Client: The target is histone-lysine N-methyltransferase EHMT1 from Portunus trituberculatus, possibly a single domain: MESSHPGNADELTGAMMKEKVTEELIIAVREGDEACMMLALTKDARPEVTVSNNAGKSECLVCIAATEGHDHLLPHLLQAGLSIEGGGTTDRTPLMLAAEKGHTLTVKALLTLGANSLKTDSGGKTVVVVTLVSRGYYR

The starting antibody Fv, numbered sequentially along each chain, is: VH: QVQLQQPGAELVKPGASVKLSCKASGYISEKSFIHWVKQRPGHGLEWIGEINAYYGIINYNEKIQKKATLTADKSSSTAFMQLSSLTSEDSAVYYCARWNVGNGLDVWGAGTTVTVSS VL: DILLTQSPAILSVSPGERVSFSCRASQSVNRNLHWYQQRTNGSPRLLIKYASTLESGIPSRFSGSGSGTDFTLSINSVESEDIANYYCQQENSFPLTFGSGTKLEIK

Predicted structure:
Amino acid sequence: MESSHPGNADELTGAMMKEKVTEELIIAVREGDEACMMLALTKDARPEVTVSNNAGKSECLVCIAATEGHDHLLPHLLQAGLSIEGGGTTDRTPLMLAAEKGHTLTVKALLTLGANSLKTDSGGKTVVVVTLVSRGYYR
Amino acid sequence: QVQLQQPGAELVKPGASVKLSCKASGYISEKSFIHWVKQRPGHGLEWIGEINAYYGIINYNEKIQKKATLTADKSSSTAFMQLSSLTSEDSAVYYCARWNVGNGLDVWGAGTTVTVSS
Amino acid sequence: DILLTQSPAILSVSPGERVSFSCRASQSVNRNLHWYQQRTNGSPRLLIKYASTLESGIPSRFSGSGSGTDFTLSINSVESEDIANYYCQQENSFPLTFGSGTKLEIK
């Protein structure tokens, strides 16, 4: 007979569902799917989740939305308690990520939402370089 | 209540310049983009450009003849558009509008009617 | 520039009828398309944002659909206050562009 504890099984089932909806949240954010993102948040997904990037650093959902150019998701992610300045082990801010990828409308969104344009990464690079690009070099 | 205040009318002579104002009131963020849109009688809407005074960002519509210079005064929450070398084709209503994340141009001024009369 | 083509230029319908406005983009604008109403002597008013989301305070008889290049604004039961010009606008890329507009007339 398999060992089972009804209270533990209910807790494990709830934890498994939370991880499932959290993965749904990550996918929705990558795809820019606002409806699916909001549904996952309603189902108690963990918005503070981080995901590994190609450099082996972890990035929050705001960073992912910025990298993918999904400016319309940003207000909802902030309302869910995430920082406009990002999170995880990456030293790149969402503003730096959007600018690096050339997502002009997402850069505008981040600035409008109060992103700090003077922050530097560990290499001393700032979004000031990107601001010069946007003043007439953005095409 | 959030508003963008524009003067109602400006009468100017051909060849002159005019400076149009757009004053933000209420809780429009100083970090917002303000856009300018032209509408000639019987024509549609034409985007002129945008300005963000807090970050020093200005973008113009590169596909139209440059008539406009966008500036702003952060301390008075006022955006300005100067139109130069005016002709009768510059007679139009000029709107300012606030861009908001997730909403596009969700707050519009009442527009300033510029009449260039000989 | 992304050209937005609105058709027809004029819609003439009776009160209570359903009406649809077409906007076609010359290249994909994803979902970065908005709809505005402009009544005679009025400023543009945002109706539909990001193709399909109803702006706060806009009556539920208005709806939007589409993505990519083909977009539709609909009014499911036209009222006399809906007499206006209707414009689509893309914000996918610079310069921002507006459609030529569709005028709604009520018989």

Consultant: All the structures and effects here are computed predictions, judged at the binding interface rather than measured.

Client: Is a design with VH F33R, VH G56V, VL N92D and VL F94P predicted to bind better, worse or the same as the starting one?

Consultant: Worse, with no reliable placement on the target. Originally VH F33 rests against target K108 and VL F94 against target T104, while the other edited positions make little or no contact. Arginine beside lysine may repel, and proline removes an aromatic surface, but these simultaneous edits can't be separated.

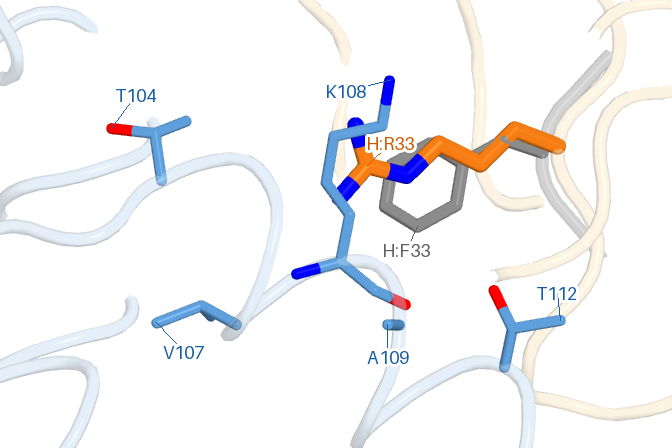
VH F33R, overlaid on the earlier pose near target K108 and T112, with the old side chain gray, the new one orange and target residues blue. Here and below, any dashes link polar atoms that lie close in one sampled model; the discussion ignores those that don't recur across predictions.

Client: Does VH V101T tend to improve or spoil predicted binding?

Consultant: It tends to spoil it, leaving the pose uncertain. VH V101, in CDR-H3, nestles among the target's helical residues P75, A109, T112 and L113. Threonine has nearly the same shape but trades a methyl for a hydroxyl, which this largely nonpolar patch probably tolerates poorly.

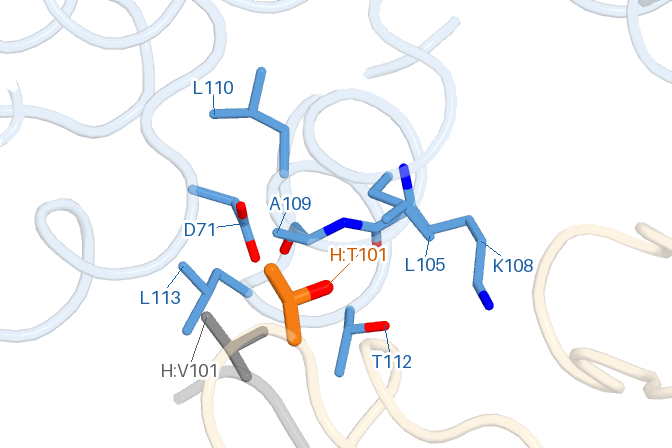
VH V101T, overlaid on the earlier pose near target A109, T112 and L113.

Client: Could VH N59D give the binder a tighter hold?

Consultant: Yes, a tighter hold is predicted, and this becomes the current lead. The CDR-H2 asparagine has no consistent contact, whereas aspartate forms salt bridges with target K108 and R135, so complementary charge is the likely benefit. VL F94 also gains contact with target L105 and K108, though VH Y55 loses its hydrogen bond to the target's A115 backbone.

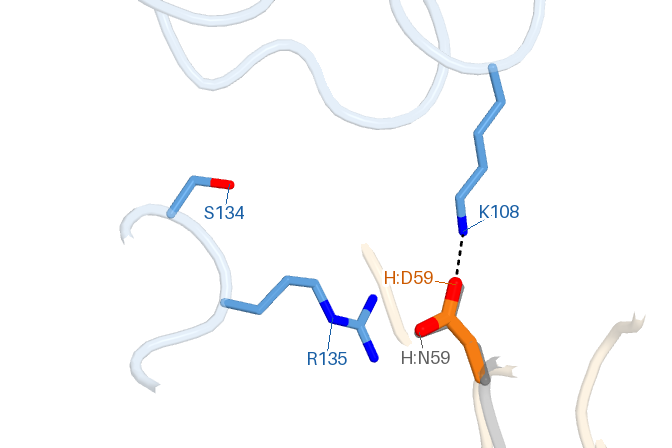
VH N59D with target K108, S134 and R135.

Client: How do VH K31N, VH E50D, VH D59R and VL Y50H together stack up against the current lead?

Consultant: Far behind it in predicted binding, with no dependable pose. In the lead, VH E50 and VH D59 both pair with target K108. Shortening one acid and reversing the other's charge plausibly undoes that. The hydrogen bonds from VL Y50 to target D71 and from the VH K31 backbone to target T112 may also suffer.

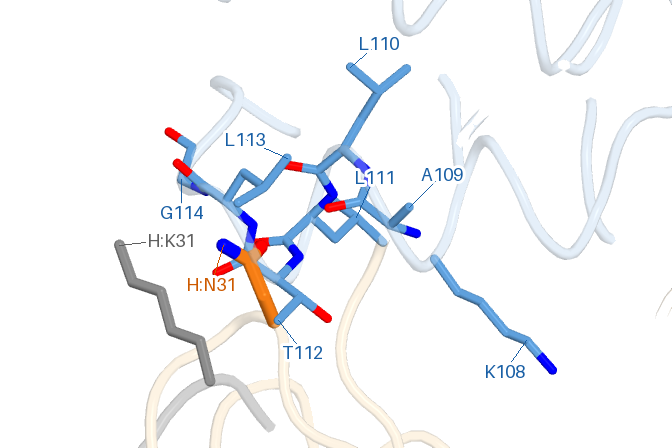
VH K31N, overlaid on the earlier pose near target L111, T112 and L113.

Client: Is VH Y55F better, worse or the same for binding?

Consultant: Worse, by prediction. Phenylalanine still leans on target L111, but it lacks the hydroxyl with which tyrosine hydrogen-bonds to that residue's backbone. In this pose, the ring alone seems insufficient.

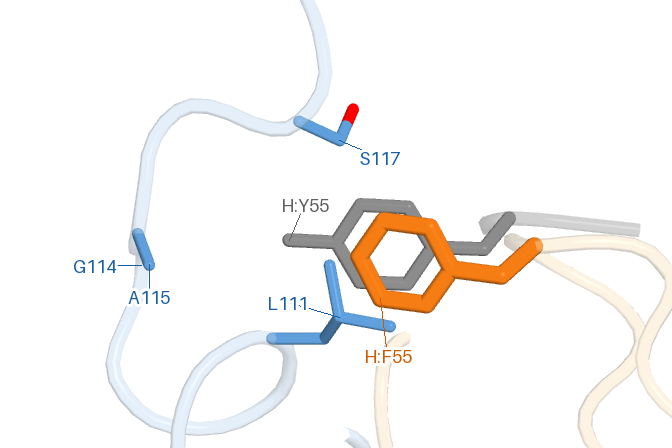
VH Y55F with target L111, G114, A115 and S117.

Client: Do VH K31S and VH W99L tend to improve or spoil binding?

Consultant: They are predicted to spoil it badly, and the binder finds no convincing position. VH W99 in CDR-H3 lies against target K108 and A109, a surface the smaller leucine probably covers less well. VH K31 bonds to target T112 through its backbone, which serine retains, so I suspect the tryptophan's loss, without proof.

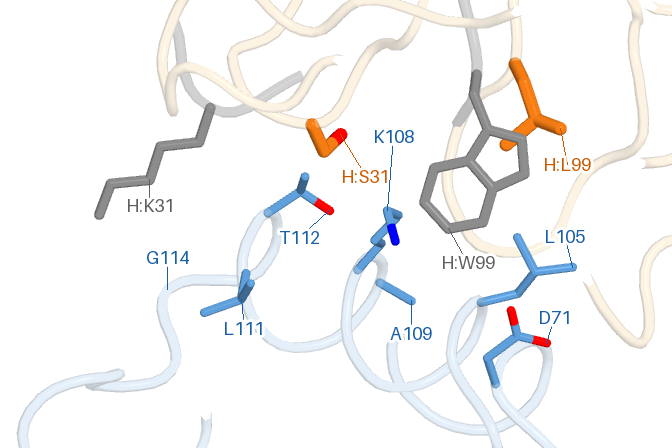
VH W99L and VH K31S with target K108, A109 and T112.

Client: Could VH S29A with VH V101L tighten the hold?

Consultant: No, the predicted hold is much looser and the pose unresolved. VH S29 has no regular target contact, while leucine may crowd the patch around target A109 and L113 that valine fits. Together with the threonine result, this suggests the site needs both compactness and nonpolar character, although VH S29A could contribute.

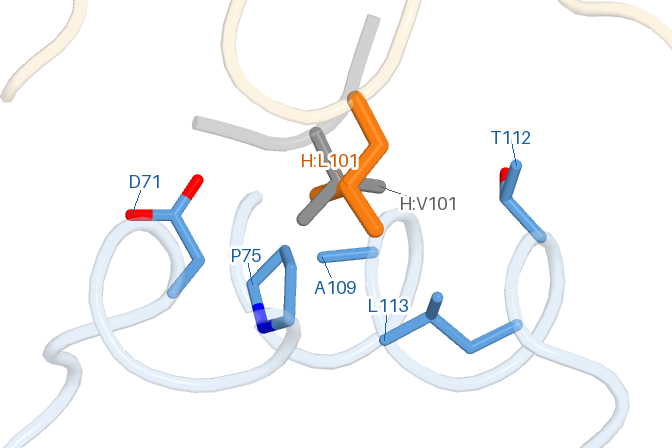
VH V101L with target P75, A109, T112 and L113.

Client: How does VH K31R compare with the current lead?

Consultant: Behind it in predicted binding. The CDR-H1 arginine lies against target T112 and L113, but the backbone hydrogen bond to T112 disappears, as does the salt bridge from VH D59 to target K108. Keeping the charge isn't enough, perhaps because the bulkier group nudges the binder.

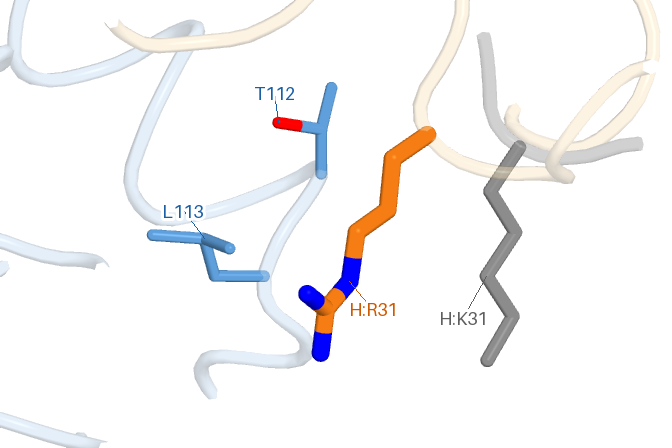
VH K31R near target T112 and L113, with the old binder overlaid on the new pose.

Client: Is a design with VH F33L and VH G102S better, worse or the same?

Consultant: Far worse in the prediction, with no trustworthy pose. Leucine removes the flat ring that VH F33 sets against target K108. VH G102 only grazes target H72, but replacing glycine can restrict a loop's shape, so either edit could be responsible.

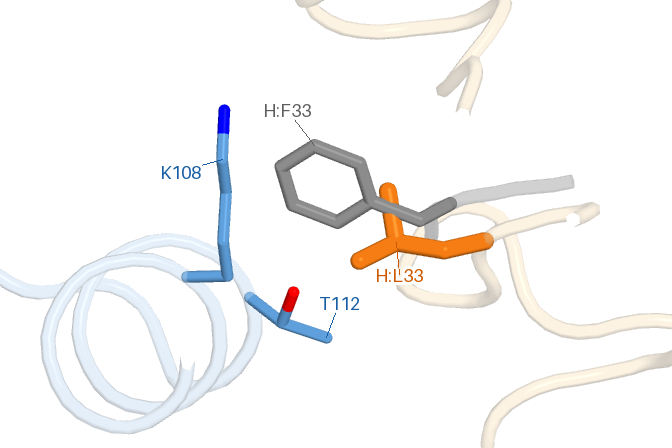
VH F33L with target K108 and T112.

Client: Does VH F33K alone tend to improve or spoil binding?

Consultant: It spoils predicted binding severely, and the pose is again undetermined. An aromatic ring can cushion the hydrocarbon stem of target K108 and attract its charged tip. Lysine removes that ring and brings a like charge, both plausible penalties.

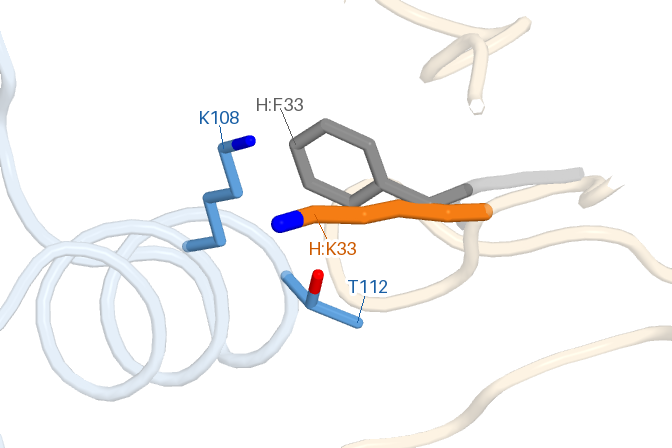
VH F33K, overlaid on the earlier pose near target K108 and T112.

Client: Could VH S32K, VH F33M, VL T53H and VL F94L give a tighter hold?

Consultant: No, a looser one is expected. VH M33 merely brushes target K108 and T112, and VL L94 keeps target L105 but loses T104 and K108. VH K32 remains marginal, and target T112 loses its contacts with VH K31 and VH V101. New contacts from VL H53 to target E34 and VH I57 to target K108 apparently don't compensate.

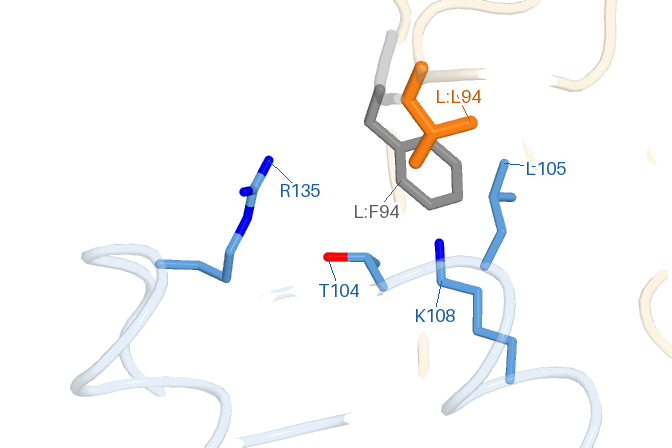
VL F94L with target T104, L105, K108 and R135.

Client: How do VH F33W, VH Y54K, VH I58T and VL F94Y stack up against the current lead?

Consultant: Ahead of it in predicted binding, so all are carried forward. VH W33 stays against target K108 and adds a hydrogen bond to T112. VL Y94 keeps target T104 and L105, exchanging K108 for R135. VH K54 and VH T58 make no lasting contact.

The pose shifts, bringing VH Y55 against target T112 while breaking the VH K31 bond to T112 and the VH D59 bridge to target K108. Aromatic rings with polar groups plausibly suit this surface, but no edit earns individual credit.

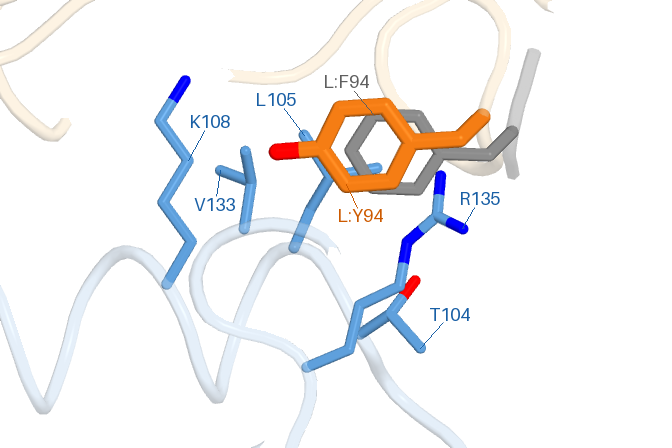
VL F94Y with target T104, L105, K108 and R135.

Client: Is VH N52D with VL A51I better, worse or the same?

Consultant: Better, as modelled, making this the current lead. Neither position has a stable target contact before or after, so the effect looks indirect. In CDR-L1, VL N30 gains hydrogen bonds to the backbone of target E68 and G69, and VL N32 gains one to target D71. VH Y55 lets go of target L111 and T112, so its earlier role proves dispensable here.

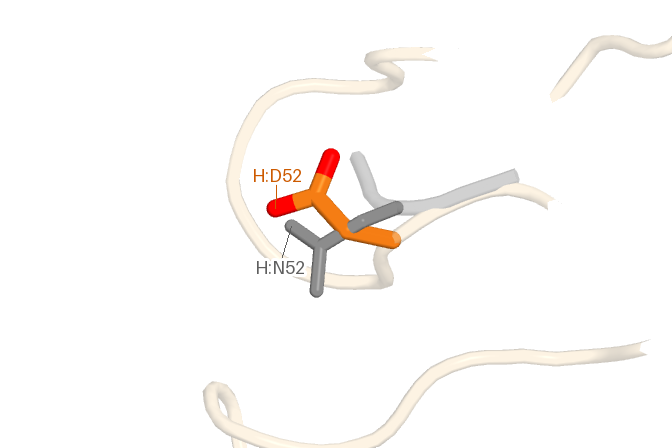
VH N52D, with no target residue close enough to be drawn.

Client: Do VH W99D, VH G102N, VL R31Y and VL N32K tend to improve or spoil binding?

Consultant: They spoil it greatly in the prediction, leaving no credible pose. Aspartate could complement target K108, but it removes the broad ring of VH W99. The VL edits replace R31, bonded to the target's G32 backbone, and N32, bonded to target D71, while VH loses a flexible glycine near target H72. The blame can't be apportioned.

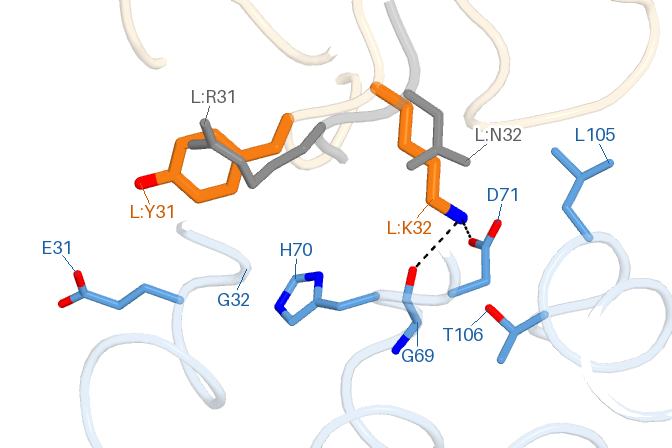
VL R31Y and VL N32K with target E31, G32, H70 and D71.

Client: Could VH D59G with VL Y50F tighten the hold?

Consultant: No, the modelled hold is looser. VL F50 in CDR-L2 still meets target H72 but loses tyrosine's hydrogen bond and packing with D71. VH D59 has no steady partner in the current lead, and glycine only skims target Y137, which VL Y94 now contacts. The missing hydroxyl is the likelier cause, though it isn't isolated.

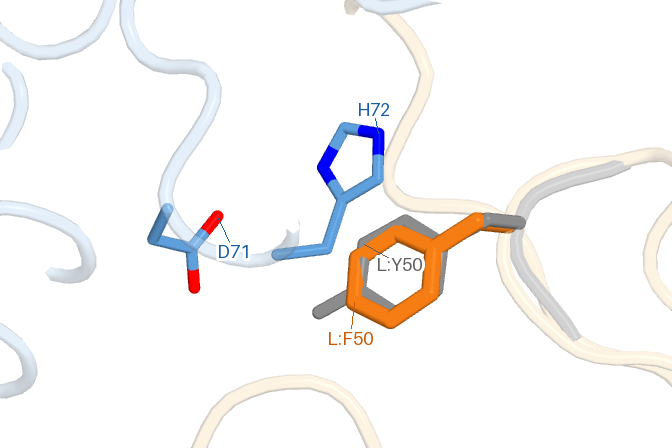
VL Y50F with target D71 and H72.

Client: How do VH I28T and VH D59N compare with the current lead?

Consultant: Roughly level in predicted binding, so neither is kept. VH position 28 stays out of contact, while VH N59 meets target S134. VH I57 reaches target V133 and VH E62 pairs with target R135, without net benefit. The aspartate that helped earlier seems less important now that its salt bridges are gone.

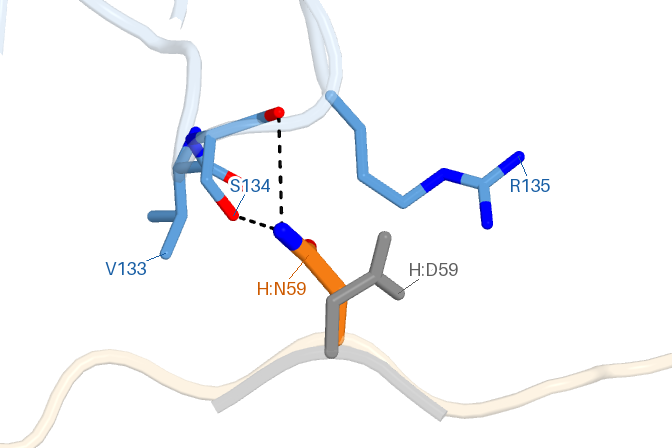
VH D59N with target V133, S134 and R135.

Client: Is VL R31Y alone better, worse or the same?

Consultant: Worse, according to the prediction. Tyrosine touches target E31, G32, H70 and H72, and bonds to the backbone of E31 instead of G32. However, VL N30 loses its bond to target E68 and VL Y50 its packing against target D71, although VL E91 is no longer close to that like charge. The ring's broader contact may come at its neighbours' expense, and arginine may better suit this acidic region.

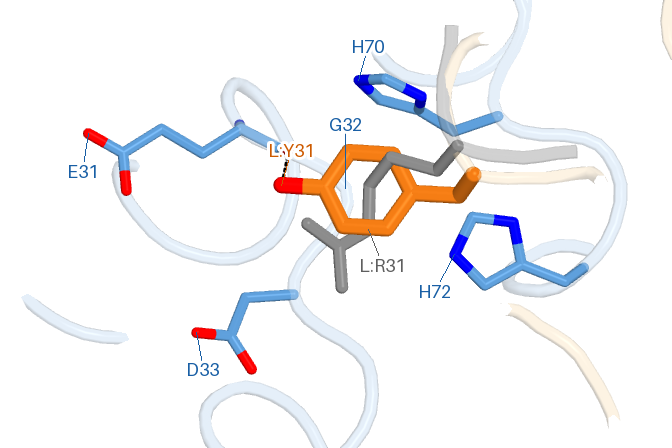
VL R31Y with target E31, G32, H70 and H72.

Client: Which design is best overall?

Consultant: The one carrying VH F33W, N52D, Y54K, I58T and N59D with VL A51I and F94Y. Its predicted binding is far better than the start's, and its modelled interface is confident.

Its sequence is: VH: QVQLQQPGAELVKPGASVKLSCKASGYISEKSWIHWVKQRPGHGLEWIGEIDAKYGITDYNEKIQKKATLTADKSSSTAFMQLSSLTSEDSAVYYCARWNVGNGLDVWGAGTTVTVSS VL: DILLTQSPAILSVSPGERVSFSCRASQSVNRNLHWYQQRTNGSPRLLIKYISTLESGIPSRFSGSGSGTDFTLSINSVESEDIANYYCQQENSYPLTFGSGTKLEIK

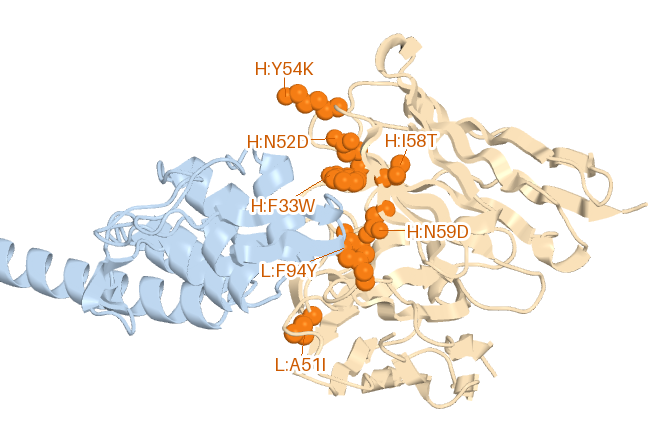
The whole final complex, with the target pale blue, the binder pale orange and side chains that differ from the start as orange spheres.

Client: What does this target want from a binder?

Consultant: The predictions favor surrounding target K108 with aromatic rings at VH 33 and 99 and an acid at VH E50, with VH W33 also bonding to target T112. They favor compact, nonpolar valine at VH 101 against target P75, A109, T112 and L113, and an aromatic residue at VL 94 over target T104 and L105. Around target D71 and the backbone of G32, E68 and G69, they favor hydrogen-bond donors: VL N30, R31, N32 and Y50.

They disfavor positive charge at VH 33, a polar or larger residue at VH 101, and tyrosine at VL 31. Removing the rings around target K108 or the VL Y50 hydroxyl also looks risky, though much of that evidence comes from combined edits. An acid at VH 59 appears useful mainly when the pose lets it reach target K108 and R135.